Scientist: This site on a thioredoxin from a Candidatus Saccharibacteria bacterium mixes exposed hydrophobic side chains with glutamates and arginines. How does a nanobody cover the greasy parts while accommodating the charges?

The target is: MKLVILYRPLSEHGSKTEEFMREYRRIYPESKIEVIEIDTREGMAMASLYDVVQYPAILALRTDGSVADIWQGDNFPLMQEVLATTRT

The starting nanobody is: QVKLQESGGGLVQPGGSLRLSCASSVPVSSFNAMGWYRQAPGKQRELVAGIYSSGSTVYADSVKGRFTISRDDAKNTVFLQMNSLTTEDTAVYYCNAILIPDYILDDYWGQGTQVTVSS

Colleague: All structures and binding effects here are computed estimates, untested by experiment. Numbering runs sequentially along each chain, without an antibody scheme. Initially, the binder's Ala33, Tyr37, Leu47 and Tyr52 surround Leu10 in a target loop, while CDR3 pairs with the target strand at Val35 and reaches a neighboring helix. Each round modifies the incumbent, the best design so far.

Scientist: Consider Y52V. Does it raise, lower, or preserve predicted binding?

Colleague: Lowers it sharply. In CDR2, Tyr52 lies against the target's Arg8, Pro9 and Leu10 and hydrogen-bonds to the backbone of the latter two. Valine lacks both that reach and the hydroxyl, which may be why no reliable complex emerges. Tyrosine stays.

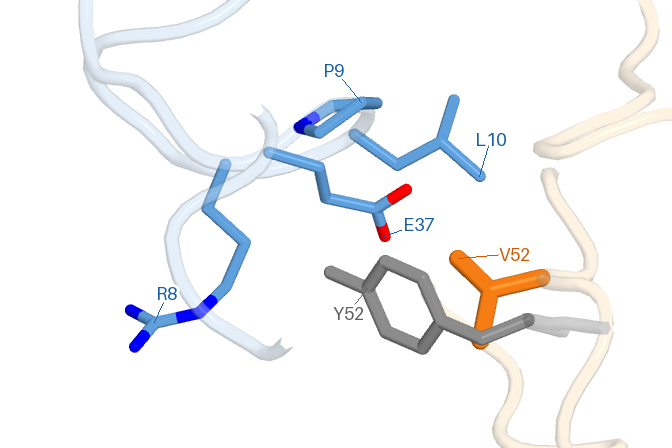
Y52V beside target Arg8, Pro9, Leu10 and Glu37, with the old side chain gray, the new one orange and target residues blue. Only one of the repeated predictions is pictured each time, with dashes for its possible hydrogen bonds; the text follows the consensus of the predictions, so the two can differ.

Scientist: Is G35S+L105N a stronger or weaker binder than the incumbent?

Colleague: Much weaker, by prediction. Gly35 in CDR1 only grazes target Leu10, while Leu105 in CDR3 rests on the target's Tyr7, Glu18, Met21 and Val35. Polar asparagine plausibly suits that largely hydrophobic patch poorly, but the variant cannot be placed confidently, and either substitution could be responsible.

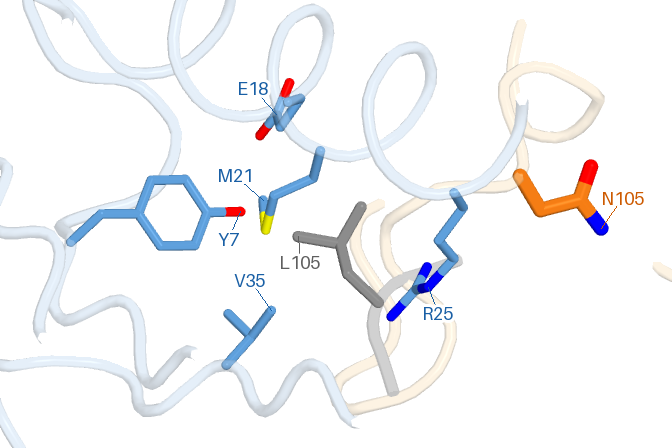
L105N laid onto the earlier pose, near target Tyr7, Glu18, Met21 and Val35.

Scientist: Should G35T be avoided?

Colleague: Yes, modeled binding drops steeply, leaving no dependable pose. Threonine puts a branched side chain where the binder's glycine has none, so it may crowd target Leu10. The starting design remains the incumbent.

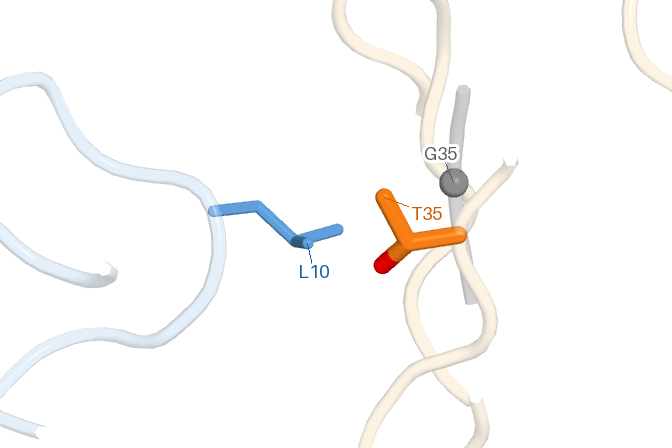
G35T beside target Leu10.

Scientist: If we make Y103K+L105F, do we lose affinity?

Colleague: No, we are predicted to gain it. In CDR3, Tyr103 hydrogen-bonds to target Glu42. Lysine forms salt bridges with both Glu34 and Glu42, keeping the contact with Ile36 and the backbone pairing with Val35. The binder's Phe105 covers target Glu18, Met21 and Val35 as leucine does, though it loses Tyr7. Charge matching and the broader ring could each help. Both carry forward.

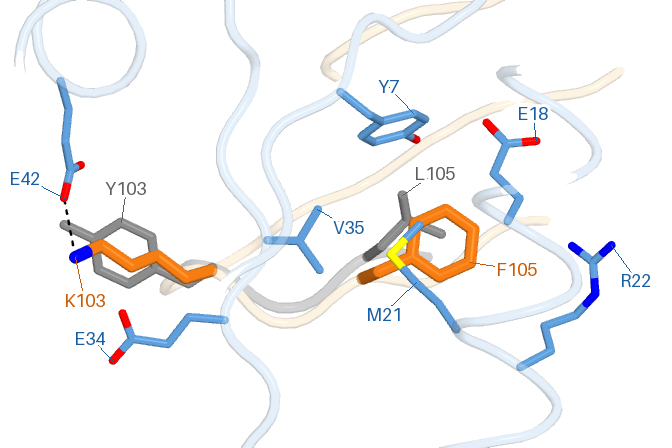
Y103K+L105F with target Glu18, Met21, Glu34, Val35 and Glu42.

Scientist: Consider K103N+F105M. What happens to binding?

Colleague: It falls in the prediction. The binder's Asn103 hydrogen-bonds to target Glu34 but gives up both salt bridges and the Ile36 contact. Met105 touches the same residues as phenylalanine, without the backbone hydrogen bond to target Arg25. Binder Asn32 also stops packing against target Glu37. Lost charge pairing is a plausible cause, though it isn't isolated.

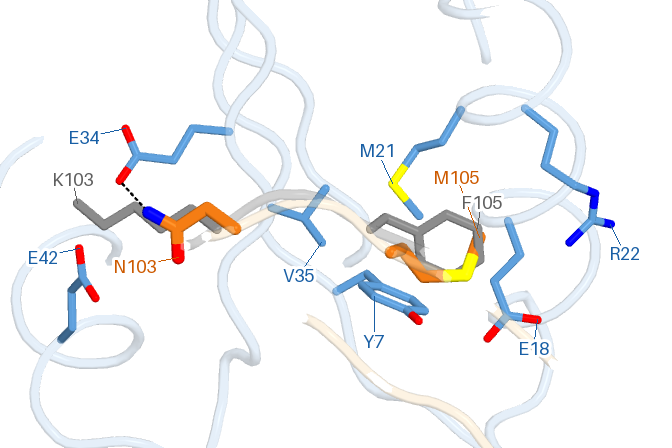
K103N+F105M with target Glu18, Met21, Glu34, Val35 and Glu42.

Scientist: Is the V28I variant stronger or weaker than the incumbent?

Colleague: Neither, it is predicted to be about on par. Neither side chain at this CDR1 position holds a lasting contact with the target. Binder Ile100 picks up target Glu37 without evident benefit, and Val28 stays.

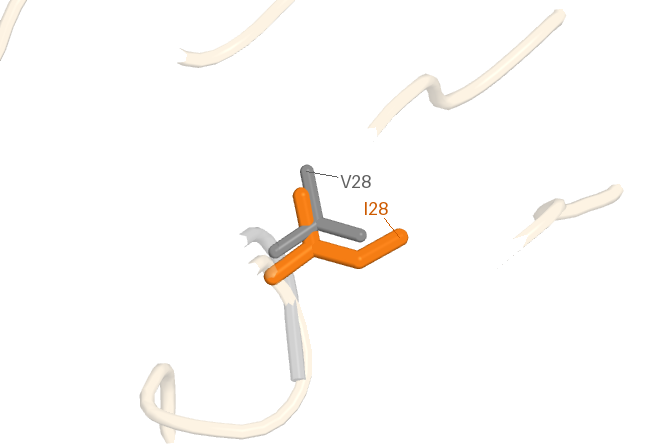
V28I, with no target residue close enough to draw.

Scientist: Should S56A+K103R be avoided?

Colleague: Not necessarily; it's computed to be neutral. Position 56 in CDR2 makes no steady contact either way. The binder's Arg103 reproduces lysine's salt bridges to target Glu34 and Glu42, though it approaches the like charge of target Lys2. Either cation seems to serve, and the incumbent is unchanged.

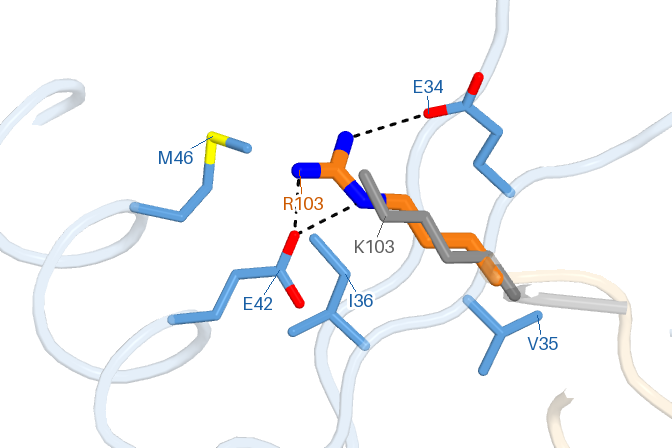
K103R near target Glu34, Val35, Ile36 and Glu42.

Scientist: If we make N32Y+I100K, do we lose affinity?

Colleague: Yes, predicted affinity falls a long way. Asn32 in CDR1 hydrogen-bonds to target Glu37, and Ile100 in CDR3 sits against target Val35. Tyrosine may be too bulky for the first role, and lysine may be costly to bury in the second. Without a trustworthy pose, both remain guesses.

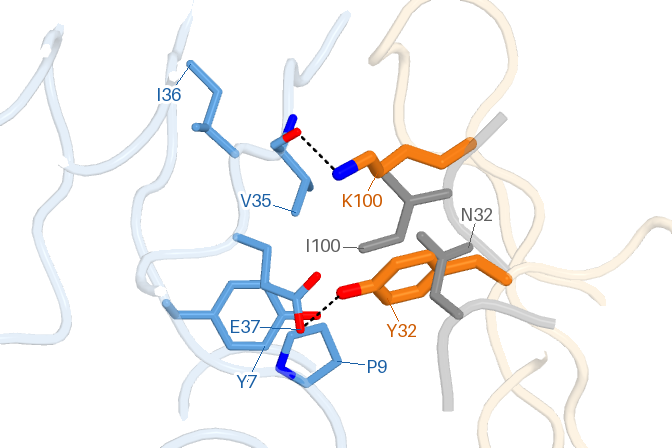
N32Y+I100K near target Pro9, Val35 and Glu37.

Scientist: Consider G50I+I98Y. Does it raise, lower, or preserve binding?

Colleague: Lowers it greatly in the model, with no convincing placement. Gly50 in CDR2 just brushes target Leu10, and Ile98 in CDR3 lightly touches target Tyr7, Pro9 and Glu18. Both substitutions add bulk near the same target loop, so crowding is possible, but this round cannot separate them.

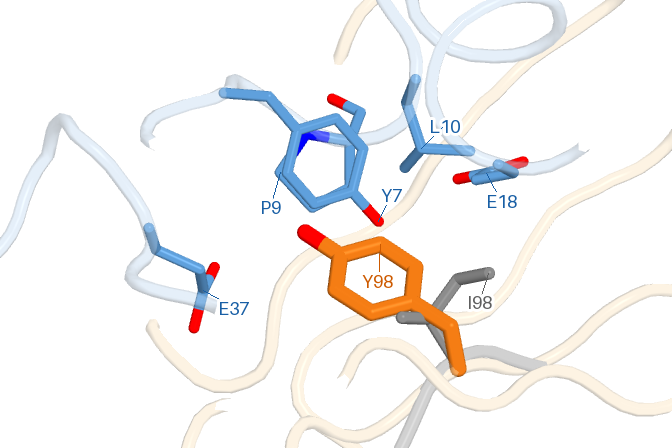
I98Y laid onto the earlier pose, near target Tyr7, Pro9, Leu10 and Glu18.

Scientist: Is I100W+K103R a stronger or weaker binder?

Colleague: Far weaker, as modeled. The binder's Trp100 reaches beyond target Val35 to Pro9 and Glu37, and new contacts appear with target Arg22, Arg25 and Ile33. However, binder Arg103 keeps only its backbone pairing, and Asn32 lets go of target Glu37. Since arginine retains the salt bridges alongside S56A, I suspect the large indole displaces CDR3. Added contacts need not repay those they disrupt.

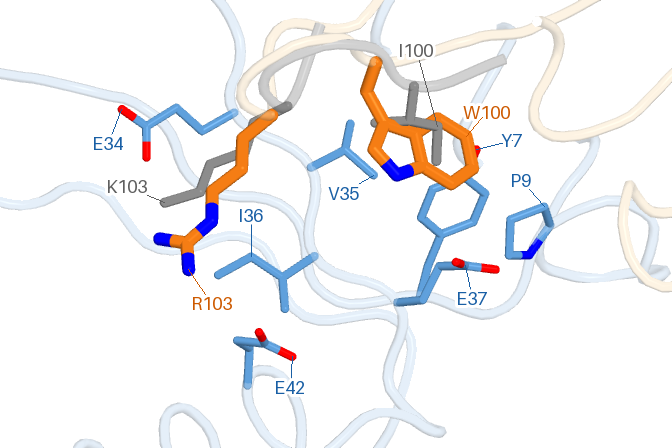
I100W+K103R with target Pro9, Glu34, Val35, Glu37 and Glu42.

Scientist: Should K103R+D107N be avoided?

Colleague: Not necessarily; expected binding is about the same. Binder Arg103 keeps both salt bridges here. Asp107 in CDR3 pairs with target Arg22 but lies near the negative Glu18. Asparagine removes the attraction and the repulsion together, which may roughly cancel. Neither substitution is kept.

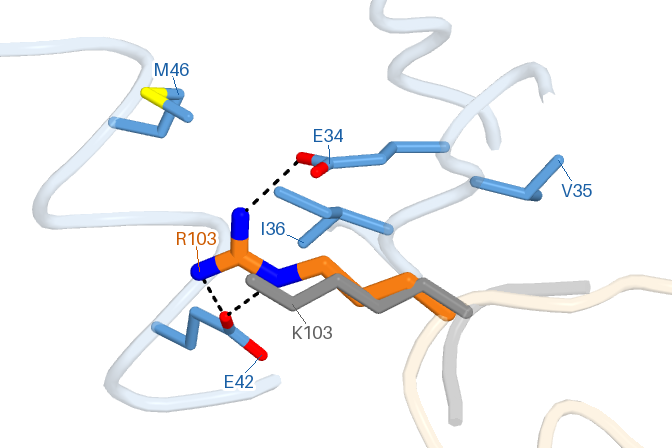
K103R beside target Glu34, Ile36, Glu42 and Met46.

Scientist: If we make I98Y+D107L, do we lose affinity?

Colleague: Yes, computed affinity falls. The binder's Tyr98 settles against target Pro9, Leu10 and Glu18, hydrogen-bonding to that glutamate. Its Leu107 also leans on Glu18, and the salt bridge to target Arg22 is gone. The ring evidently can fit, and leucine may be a poor neighbor for these charges, but that is an inference.

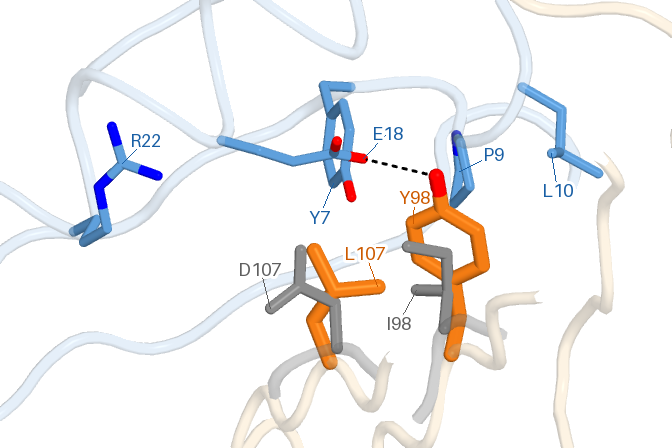
I98Y+D107L with target Pro9, Leu10, Glu18 and Arg22.

Scientist: Consider P101V+K103R. Does it raise, lower, or preserve binding?

Colleague: Raises it, by prediction, and both substitutions join the incumbent. The contacts don't explain why. Position 101 in CDR3 has no stable target contact before or after, and Arg103 keeps lysine's partners. Arginine's earlier neutral pairings hint that replacing proline lets the loop relax, but P101V is never tried alone.

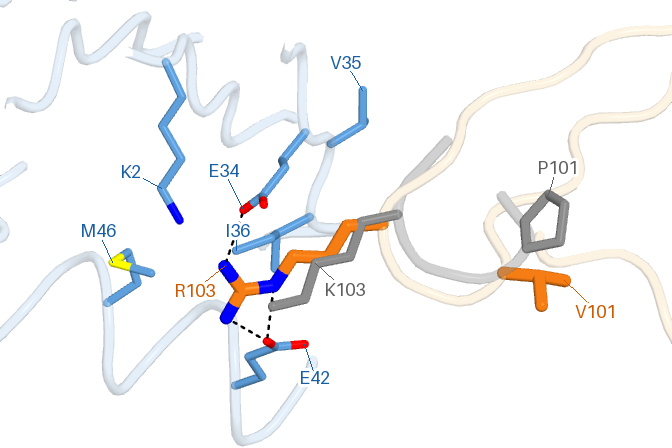
P101V+K103R with target Lys2, Glu34, Ile36 and Glu42.

Scientist: Is G50D+D106L stronger or weaker than this incumbent?

Colleague: Much weaker in the prediction, with no credible bound arrangement. The binder's Gly50 and Asp106 only skim target Leu10 and Arg25, respectively. Aspartate at 50 would put bulk and charge beside a hydrophobic side chain, while leucine at 106 might alter CDR3. Neither is kept.

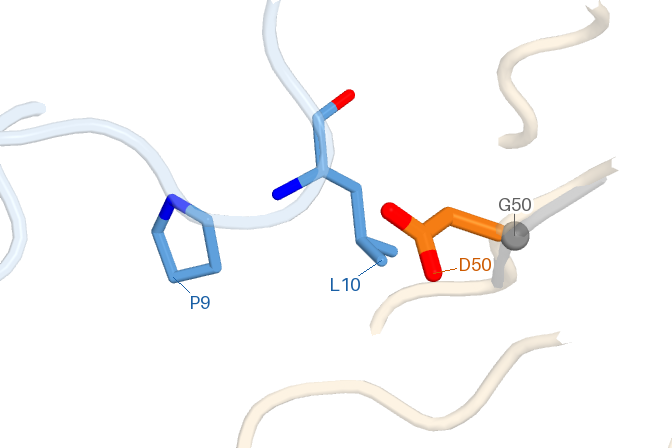
G50D laid onto the earlier pose, beside target Pro9 and Leu10.

Scientist: Should I98Y on its own be avoided?

Colleague: No, it boosts predicted binding and carries forward. Where binder Ile98 rests on target Pro9, tyrosine spans Pro9, Leu10 and Glu37 and hydrogen-bonds to Glu37. That apparently outweighs binder Tyr52 losing target Pro9 and binder Ile100 losing target Val35. The earlier losses with I98Y may reflect its companion substitutions, although the incumbent also differs now.

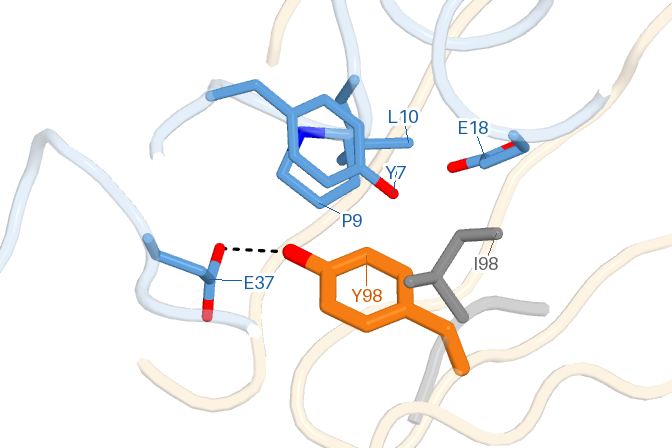
I98Y with target Pro9, Leu10, Glu18 and Glu37.

Scientist: If we make Y98H+I100K, do we lose affinity?

Colleague: Yes, modeled affinity falls heavily, and no pose is reliable. The binder's Tyr98 and Ile100 both touch target Glu37 at this stage. Histidine may be too short to replace tyrosine's hydrogen bond. Lysine looks attractive near a glutamate, yet both variants containing I100K fare very badly, each with a second substitution that could share the blame.

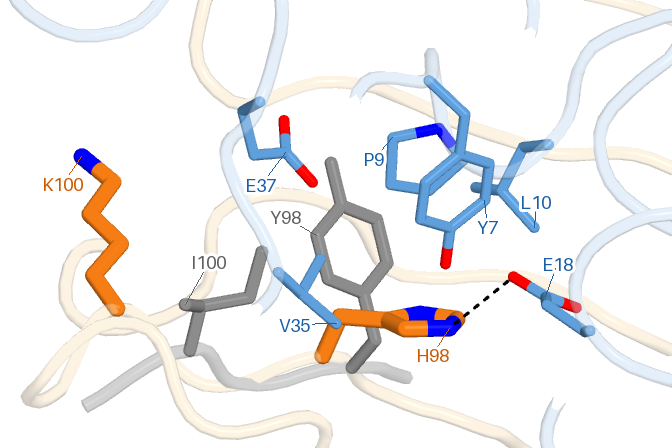
Y98H+I100K with target Pro9, Leu10, Val35 and Glu37.

Scientist: Which design comes out best overall?

Colleague: The one carrying I98Y+P101V+Y103R+L105F. It is predicted to bind far better than the start, with a confidently modeled interface.

Its sequence is: QVKLQESGGGLVQPGGSLRLSCASSVPVSSFNAMGWYRQAPGKQRELVAGIYSSGSTVYADSVKGRFTISRDDAKNTVFLQMNSLTTEDTAVYYCNAYLIVDRIFDDYWGQGTQVTVSS

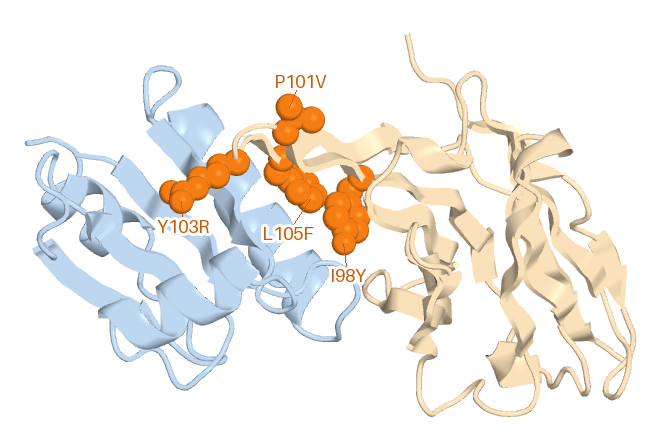
The whole final complex, with the target pale blue, the binder pale orange and side chains that differ from the start as orange spheres.

Scientist: So what does this target want from a binder?

Colleague: The predictions favor a close hydrophobic enclosure for target Leu10, built from the binder's Ala33, Leu47, Tyr52, Val58 and Tyr98. Glycines at 35 and 50 appear to leave it room, with direct evidence only at 35. Target Glu37 takes hydrogen bonds from binder Asn32 and Tyr98, with Ile100 alongside.

In CDR3, they favor lysine or arginine at 103, bridging target Glu34 and Glu42 while the backbone pairs with Val35. They also favor phenylalanine at 105, over target Met21 and Val35, and valine at 101, though these gains all come in pairs.

They argue against shrinking binder Tyr52 to valine or adding bulk at those glycines. With less certainty, they also disfavor lysine or tryptophan at 100, asparagine at 103 or 105, and leucine at 107.